Side-chain edits to a minibinder against a YdeI/OmpD-associated protein

The binder covered a surface of the Chitinophagaceae YdeI/OmpD-associated family protein where a helix, a neighbouring strand and nearby loops present nonpolar side chains among charged ones. All structures and binding effects described here were computed, and none was measured in a laboratory.

Target sequence: MADISKKLRLKDGPMYLLKAPKDCEEMFSSMDTKTSLTGKAFIEQVVLFTEQRAVLDAIVPNLMPRLADEALFWVAYPKKSGNIKSDLTRDSFWDAFADHGYSPVMQVALDDNWSALRFRHDKAIGPKLRDVKQEDRKMEGVDFVNRKVTLPKDAAAALKPYPHLKQYFKSLAFTHQKEYVQHIVEAKKPETRARRIEKMVALMEANSAKQTKKK

Starting binder sequence: SSEEIRRYRRQIRRDIRKIRRYKEYIEEGGGDDEDYDWELLAEFTTFHLYKLLRELRELIEEEQQ

This is the structural model for those sequences.
């Protein structure tokens, strides 16, 4: 368990470790932890342990307003297969958070006794409706049937000096790769296309900073 | 009140749209996003939708008394 910070994608710097049992505190011994909600600063990273619904309900009103918009927010709860007696289940957690606008986006096992759910604010998740009739479309570099995207030669040349952006582009879902290509190929004039390619690099740099694959 | 009913109806419509979107991501091969378990999100949103529907039904029955 020396790598719990990697499993939970915790970053260097302070984190809140709330309600952790003493035998669980050692999982986080390499981290700069705070164990209480004192102060007024927004919380960027928090792991909340809970065994009882009443304790969860008591802390939630004080915790939720303190969370930064993109906080790393984990809630640890006892596994059914473990040895810890609890009135909580995954559905009990869902009921506790249902009205706060936070949804579980990931689950991991911490050890034999504990599971953790990562919660994110619904606005940070941002659902997007699927485009329709994609197999009927024709677009340079886009294979709608096999869902493959190849950058046009001029766009690919612009990425040659930036291997990290080439890797970032390869990591994207088909729909996101298509959006970059679509913006370029929709240009009717060559000078407009050239400007859009120049700005593509800056846009990819900004977007890659939001969606790191280094977790 | 009618404002409360409208609020529930908006939330219900939002959840239905989210469930449709999450199911589309799953059908498109959902594994493209290592940061999200889209099946978990769909399960949670379905649970929340059911909770909203139950609460709306109770609200309507209460106001018809």
């Amino acid at each position: 368990m020396a790598d719990i910070s990697k499993k939970l994608r915790l970053k260097d710097g302070p984190m809140y470790l709330l309600k952790a049992p003493k035998d669980c505190e050692e999982m986080f011994s390499s981290m700069d932890t705070k164990t209480s909600l004192t102060g007024k600063a927004f919380i960027e990273q928090v792991v909340l342990f809970t065994e009882q619904r009443a304790v969860l309900d008591a802390i939630v009103p004080n915790l939720m307003p303190r969370l930064a918009d993109e906080a790393l927010f984990w809630v640890a709860y006892p596994k059914k297969s473990g040895n810890i007696k609890s009135d909580l289940t995954r559905d009990s957690f869902w009921d506790a958070f249902a009205d706060h606008g936070y949804s579980p986006v990931m689950q991991v096992a911490l050890d034999d006794n504990w599971s953790a759910l990562r919660f994110r604010h619904d606005k940070a998740i941002g659902p997007k409706l699927r485009d329709v009739k994609q197999e009927d479309r024709k677009m340079e570099g886009v294979d709608f049937v096999n869902r493959k995207v190849t950058l046009p030669k001029d766009a690919a040349a612009a990425l040659k000096p930036y291997p990290h952006l080439k890797q970032y582009f390869k990591s994207l879902a088909f729909t996101h790769q298509k959006e970059y290509v679509q913006h370029i190929v929709e240009a009717k004039k060559p000078e407009t296309r050239a400007r859009r390619i120049e700005k593509m690099v800056a846009l990819m740099e900004a977007n890659s900073a939001k969606q790191t694959k280094k977790k | 009140s009618s404002e409360e009913i409208r609020r529930y109806r908006r939330q219900i419509r939002r959840d239905i749209r989210k469930i449709r979107r999450y199911k589309e991501y799953i059908e498109e091969g959902g594994g493209d996003d290592e940061d999200y378990d889209w099946e978990l999100l769909a399960e949670f949103t379905t649970f929340h939708l059911y909770k909203l529907l139950r609460e709306l039904r109770e609200l309507i029955e209460e106001e018809q008394q």

The 65-residue binder presented two helices and their connecting loop. Each candidate was made from, and compared with, the template, meaning the best design so far.

1. Binder edit F44->A replaced a second-helix ring that lay against target W94, S103 and P104. It was predicted to weaken binding. The pose shifted and alanine reached only W94, suggesting that a methyl group could not span the target's helix and strand.

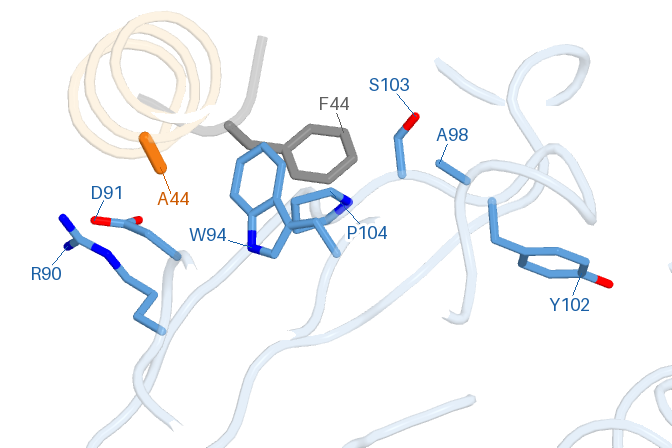
F44->A near target W94, S103 and P104, with the old side chain gray, the new one orange and target residues blue. Dashes in these pictures mark polar contacts in a single prediction; the text counts only contacts that most of the models share.

2. L40->Y and E43->K altered the same helix. Binder L40 had nestled against target W94, P104, V105 and M106, while E43 paired with target R90 and touched W94. The candidate was far less likely to bind, by the model, and could not be placed confidently. Crowding by tyrosine or repulsion between lysine and R90 could have been responsible.

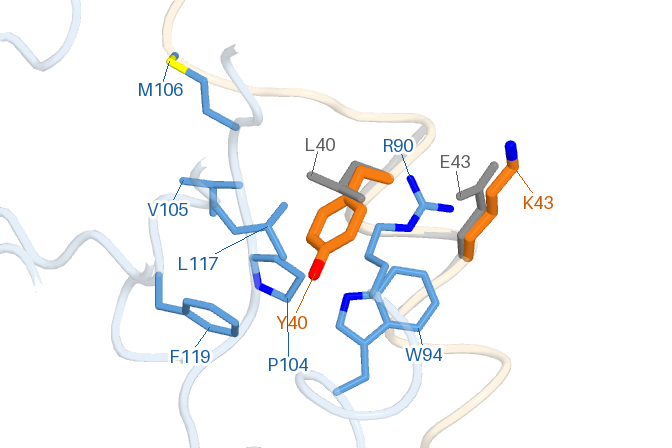
L40->Y and E43->K overlaid on the template pose, near target R90, W94 and V105.

3. E34->L changed a loop residue whose backbone hydrogen-bonded to target R9, and L41->M changed a contact with target V105 and I125. The result was inferior by the score. Both positions kept their partners in a shifted pose, so the contacts did not explain the decline.

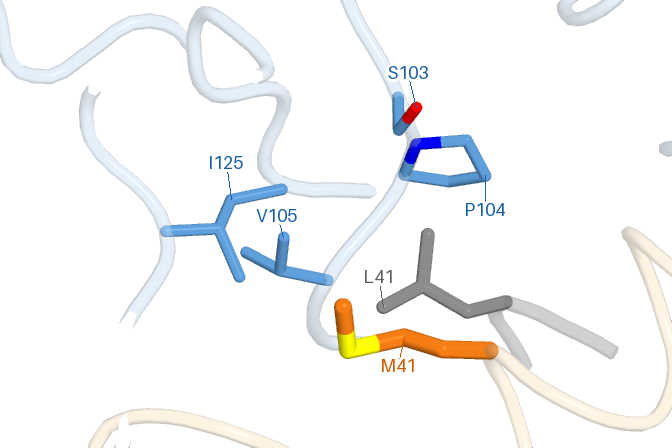
L41->M near target V105 and I125.

4. L40->F and E43->W put aromatic rings in place of the leucine beside target W94 and the glutamate paired with target R90. The pair was expected to hurt greatly, and no reliable pose emerged. Added bulk, the lost charge or both may have contributed.

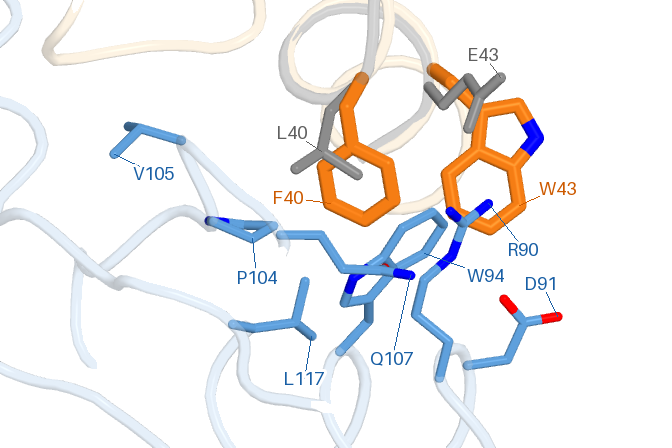
L40->F and E43->W overlaid on the template pose, near target R90, W94 and P104.

5. D37->L changed the loop residue that made a backbone-to-backbone hydrogen bond with target V105. The candidate was a poorer predicted binder. It adopted a different pose, with leucine against target Y77 and F93. Aspartate often stabilises the start of a helix, so it may have held the backbone in position for the lost bond.

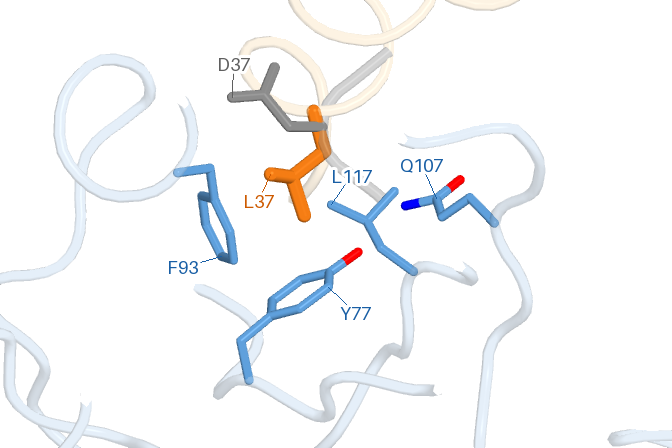
D37->L near target Y77 and F93, with the old binder overlaid on the new pose.

6. D35->H removed a loop salt bridge to target R9, and L40->Y enlarged the residue facing target W94 and P104 through M106. Binding was predicted to weaken sharply, and the placement became uncertain. A ring at binder position 40 was again a suspect, although the lost salt bridge could also have mattered.

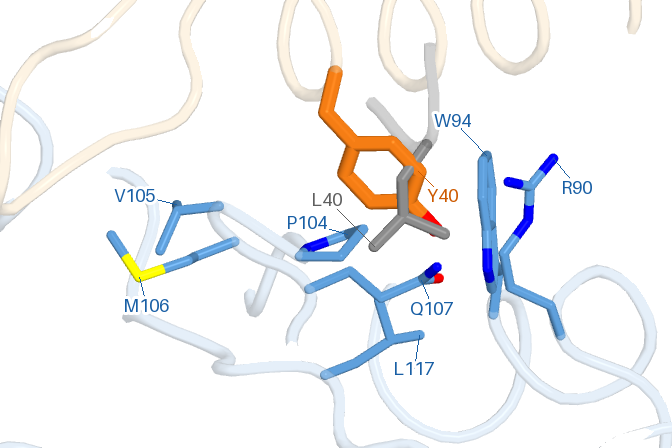
L40->Y near target W94, P104, V105 and M106.

7. F44->V put a small branched side chain where the ring had met target W94, S103 and P104. The model made this candidate less likely to bind. Valine kept W94 and P104, but the pose moved and binder L40 lost P104. Like alanine, valine probably filled too little space.

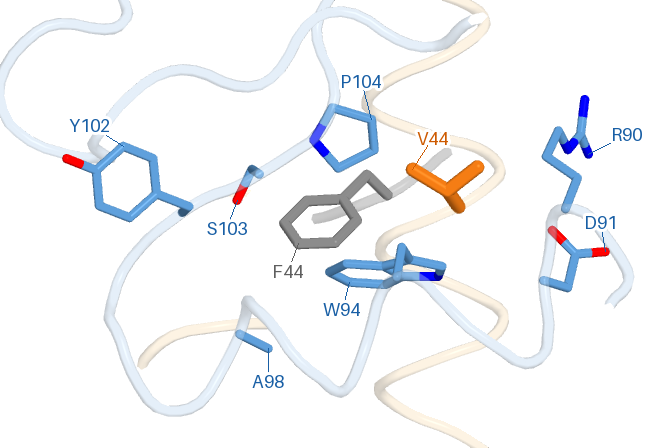
F44->V near target W94, S103 and P104.

8. D35->E lengthened the acid paired with target R9, while Y36->H replaced a ring resting on target V105, R120 and I125. The candidate was superior by the score and became the template. In a shifted pose, E35 paired with target R118, and H36 kept V105 while hydrogen-bonding to R120. The smaller polar ring may have suited this partly charged patch, though neither edit was tested alone.

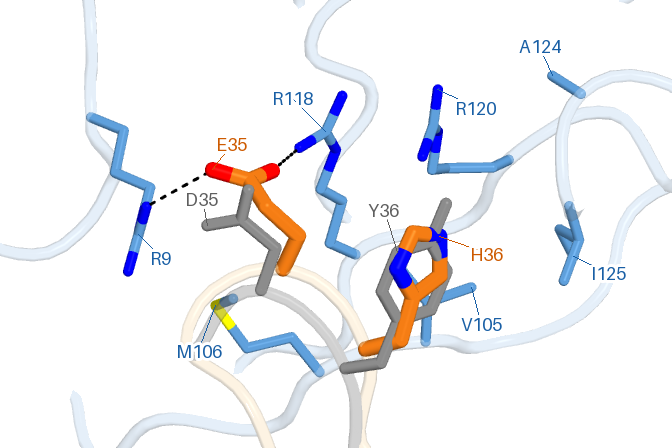
D35->E and Y36->H near target R9, V105, R118 and R120.

9. Y25->E replaced a first-helix contact with target P127, and E43->M neutralised the partner of target R90. This was a much poorer predicted binder, without a dependable pose. Either the lost packing or the lost salt bridge might have accounted for it.

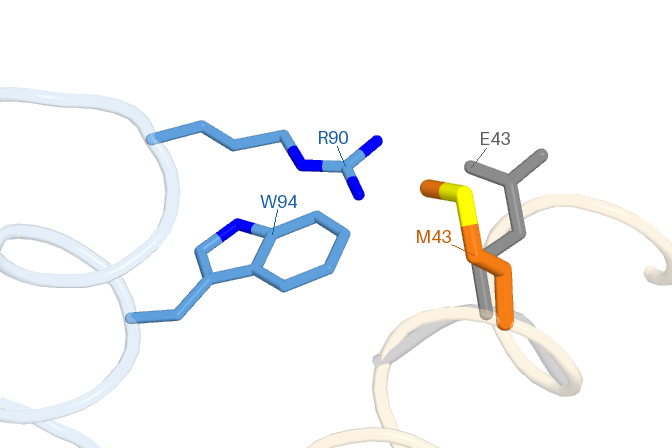
E43->M overlaid on the template pose, near target R90 and W94.

10. L41->F enlarged a residue touching target P104, V105 and I125, and F44->Y added a hydroxyl to the ring beside target W94, S103 and P104. The candidate was far inferior by the score. F41 met S103 and I125, Y44 lost S103, and binder positions 40 and 41 both lost V105. The extra bulk probably displaced the helix along the target strand.

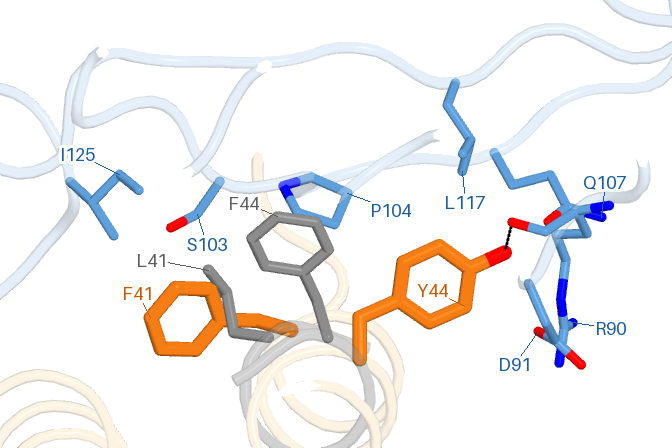
L41->F and F44->Y near target S103, P104 and I125.

11. K18->E reversed a first-helix charge paired with target D122, and L40->F replaced the leucine enclosed by target W94, P104, V105, M106 and L117. Together they were expected to hurt severely. The binder found no convincing position, plausibly through acid-acid repulsion, crowding or both.

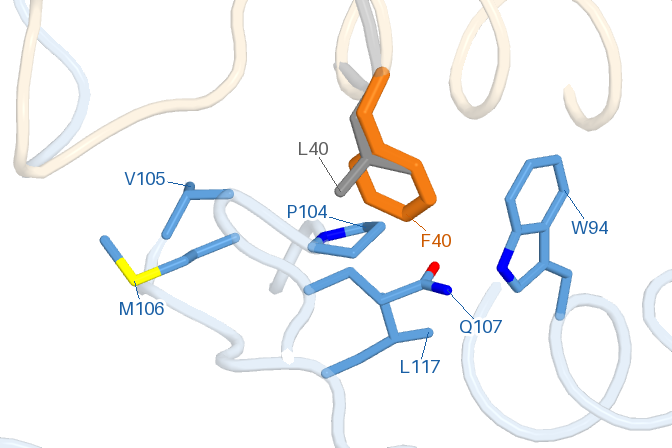
L40->F overlaid on the template pose, near target W94, V105 and L117.

12. H48->R replaced a second-helix histidine that touched target A98 and hydrogen-bonded to its backbone and to target D99. This edit was predicted to strengthen binding and was carried into the template. Arginine retained the A98 packing and traded the hydrogen bonds for a salt bridge with target D122. Its reach and positive charge probably suited this acidic edge.

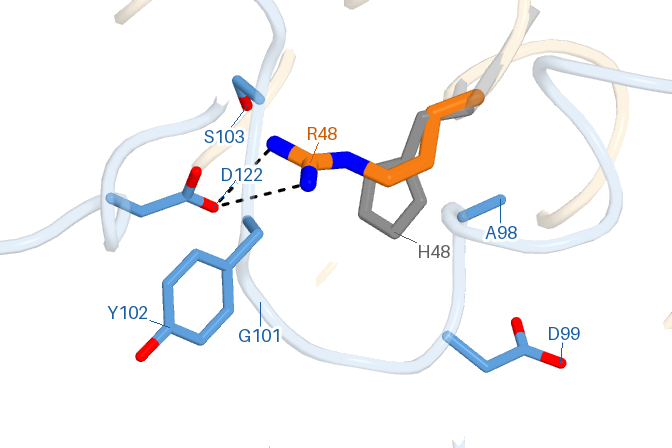
H48->R near target A98, D99 and D122.

13. F44->I replaced the ring against target W94, S103 and P104, while K51->R changed a lysine that paired with target D95 and D99 and touched A98. By the model, binding became much less likely, and no pose was trustworthy. Since arginine kept the charge, the missing ring seemed the likelier cause, but the edits were not separated.

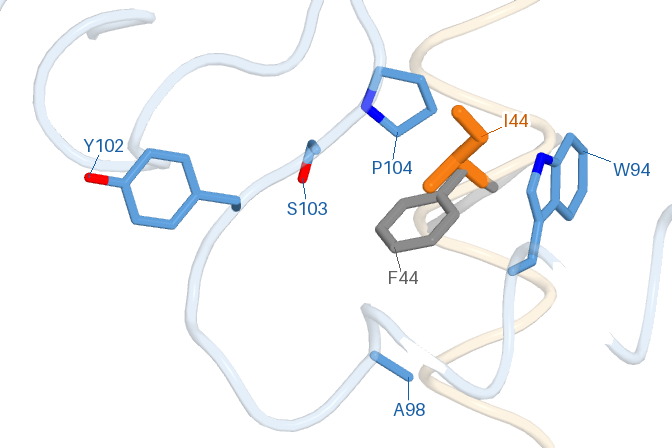
F44->I overlaid on the template pose, near target W94, S103 and P104.

14. D37->G changed the residue backbone-bonded to target V105, and K51->I removed the charge facing target D95 and D99. The candidate was greatly inferior by the score and had no well-defined placement. Glycine may have loosened the loop, while isoleucine could not form salt bridges.

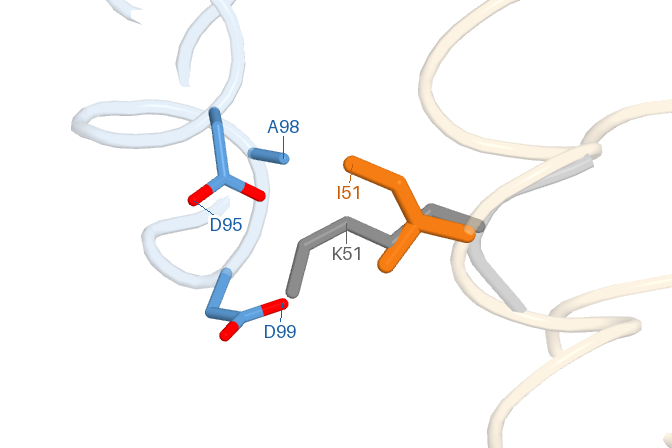
K51->I overlaid on the template pose, near target D95, A98 and D99.

15. E35->V and D37->V replaced two loop acids. Binder E35 paired with target R9 in this template, and D37 was backbone-bonded to target V105. The edits were predicted to weaken binding substantially. The pose shifted, V35 made no lasting contact, and V37 merely leaned on V105. Binder H36 lost target V105 and R120, suggesting that the acids had helped position the loop.

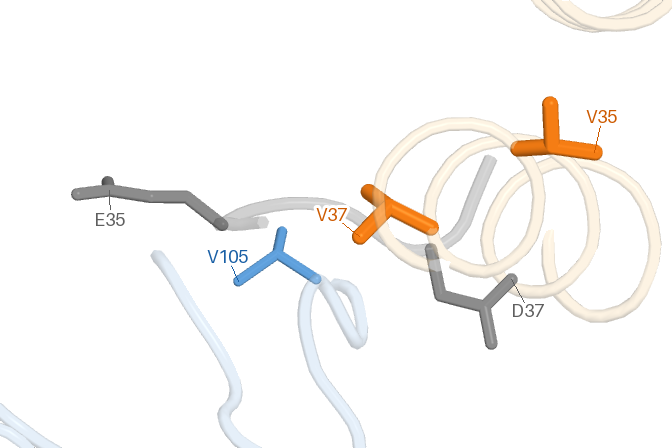
E35->V and D37->V near target V105, with the old binder overlaid on the new pose.

16. Q11->K in the first helix and D32->R in the loop changed two residues without persistent target contacts. The candidate was a better predicted binder, and both edits entered the template. K11 still made no stable contact, but R32 lay against target M106 and binder H36 gained target I125. The added packing may have steadied the loop, although a contribution from K11 could not be excluded.

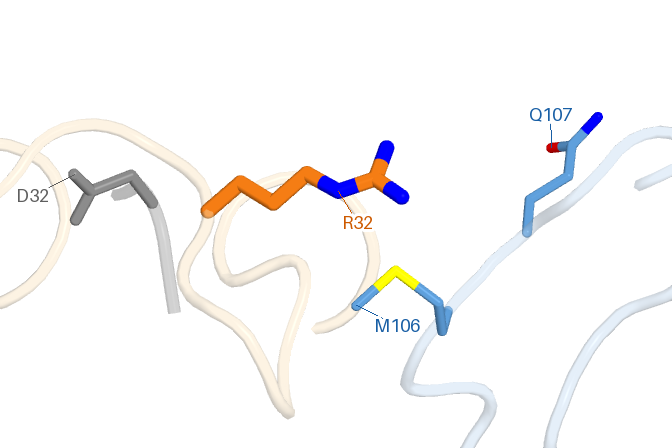
D32->R near target M106 and Q107, with the old binder overlaid on the new pose.

17. F44->L replaced the ring touching target W94, A98, S103 and P104, and K51->R changed the partner of target D99. The combination was expected to hurt considerably. As the pose shifted, L44 met target R90, W94 and P104, R51 switched to target D95, and binder L40 lost P104 and V105. New contacts elsewhere evidently did not compensate for the weaker grip on the strand.

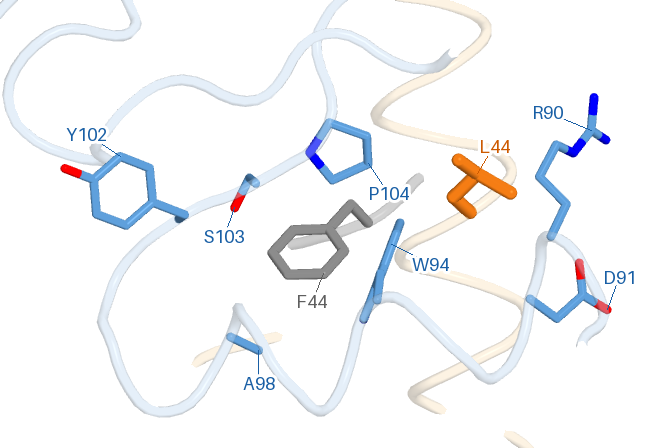
F44->L near target R90, W94 and P104.

18. L40->Y changed the leucine against target W94 and P104 through M106, while R48->T shortened the residue touching target A98 and paired with D122. The candidate was a far poorer predicted binder. In a displaced pose, Y40 met target R90, P104, V105 and L117, T48 touched only W94, and binder E43 lost R90 and W94. Tyrosine may have intruded on E43's site, and threonine could not replace the D122 salt bridge.

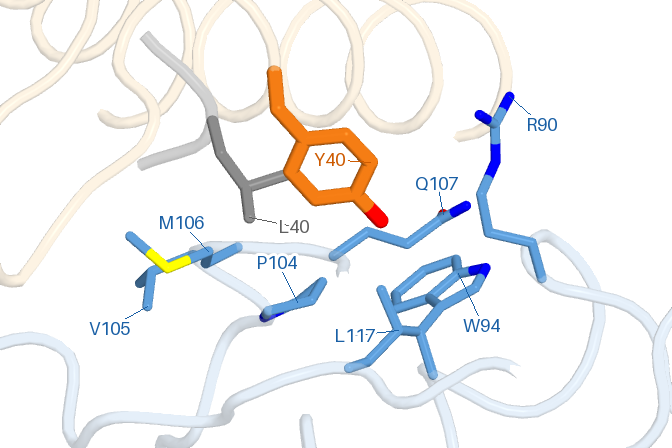
L40->Y near target R90, P104, V105 and L117.

The best design was candidate 16, carrying Q11->K, D32->R, D35->E, Y36->H and H48->R. It had a confidently modelled interface and was a far better predicted binder than the start.

Final binder sequence: SSEEIRRYRRKIRRDIRKIRRYKEYIEEGGGRDEEHDWELLAEFTTFRLYKLLRELRELIEEEQQ

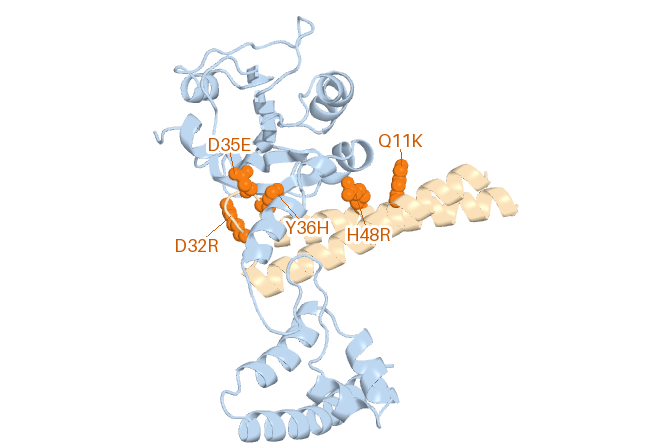
The final complex, with the target pale blue, the binder pale orange and side chains differing from the start as orange spheres.

The predictions favored a nonpolar centre of binder L40, L41 and F44 over target W94 and P104 through M106, flanked by F47 on W94 and by Y22 and W38 on target I125. Phenylalanine was preferred at position 44, where smaller residues alone hurt predicted binding. Leucine was preferred at 40 and 41, and every candidate with a ring at either position fared much worse, though always alongside a second edit.

Around that centre, the predictions favored complementary charges: binder E43 against target R90, K18 and R48 against D122, and K51 against D99. Only the gain from R48 was isolated. In the loop, they favored D37 with its backbone bond to target V105, an acid at 35, histidine at 36 beside target R120, and arginine at 32 over target M106. The changes to avoid, by the model, were resizing the central side chains, removing or reversing the paired charges, and making the loop acids nonpolar.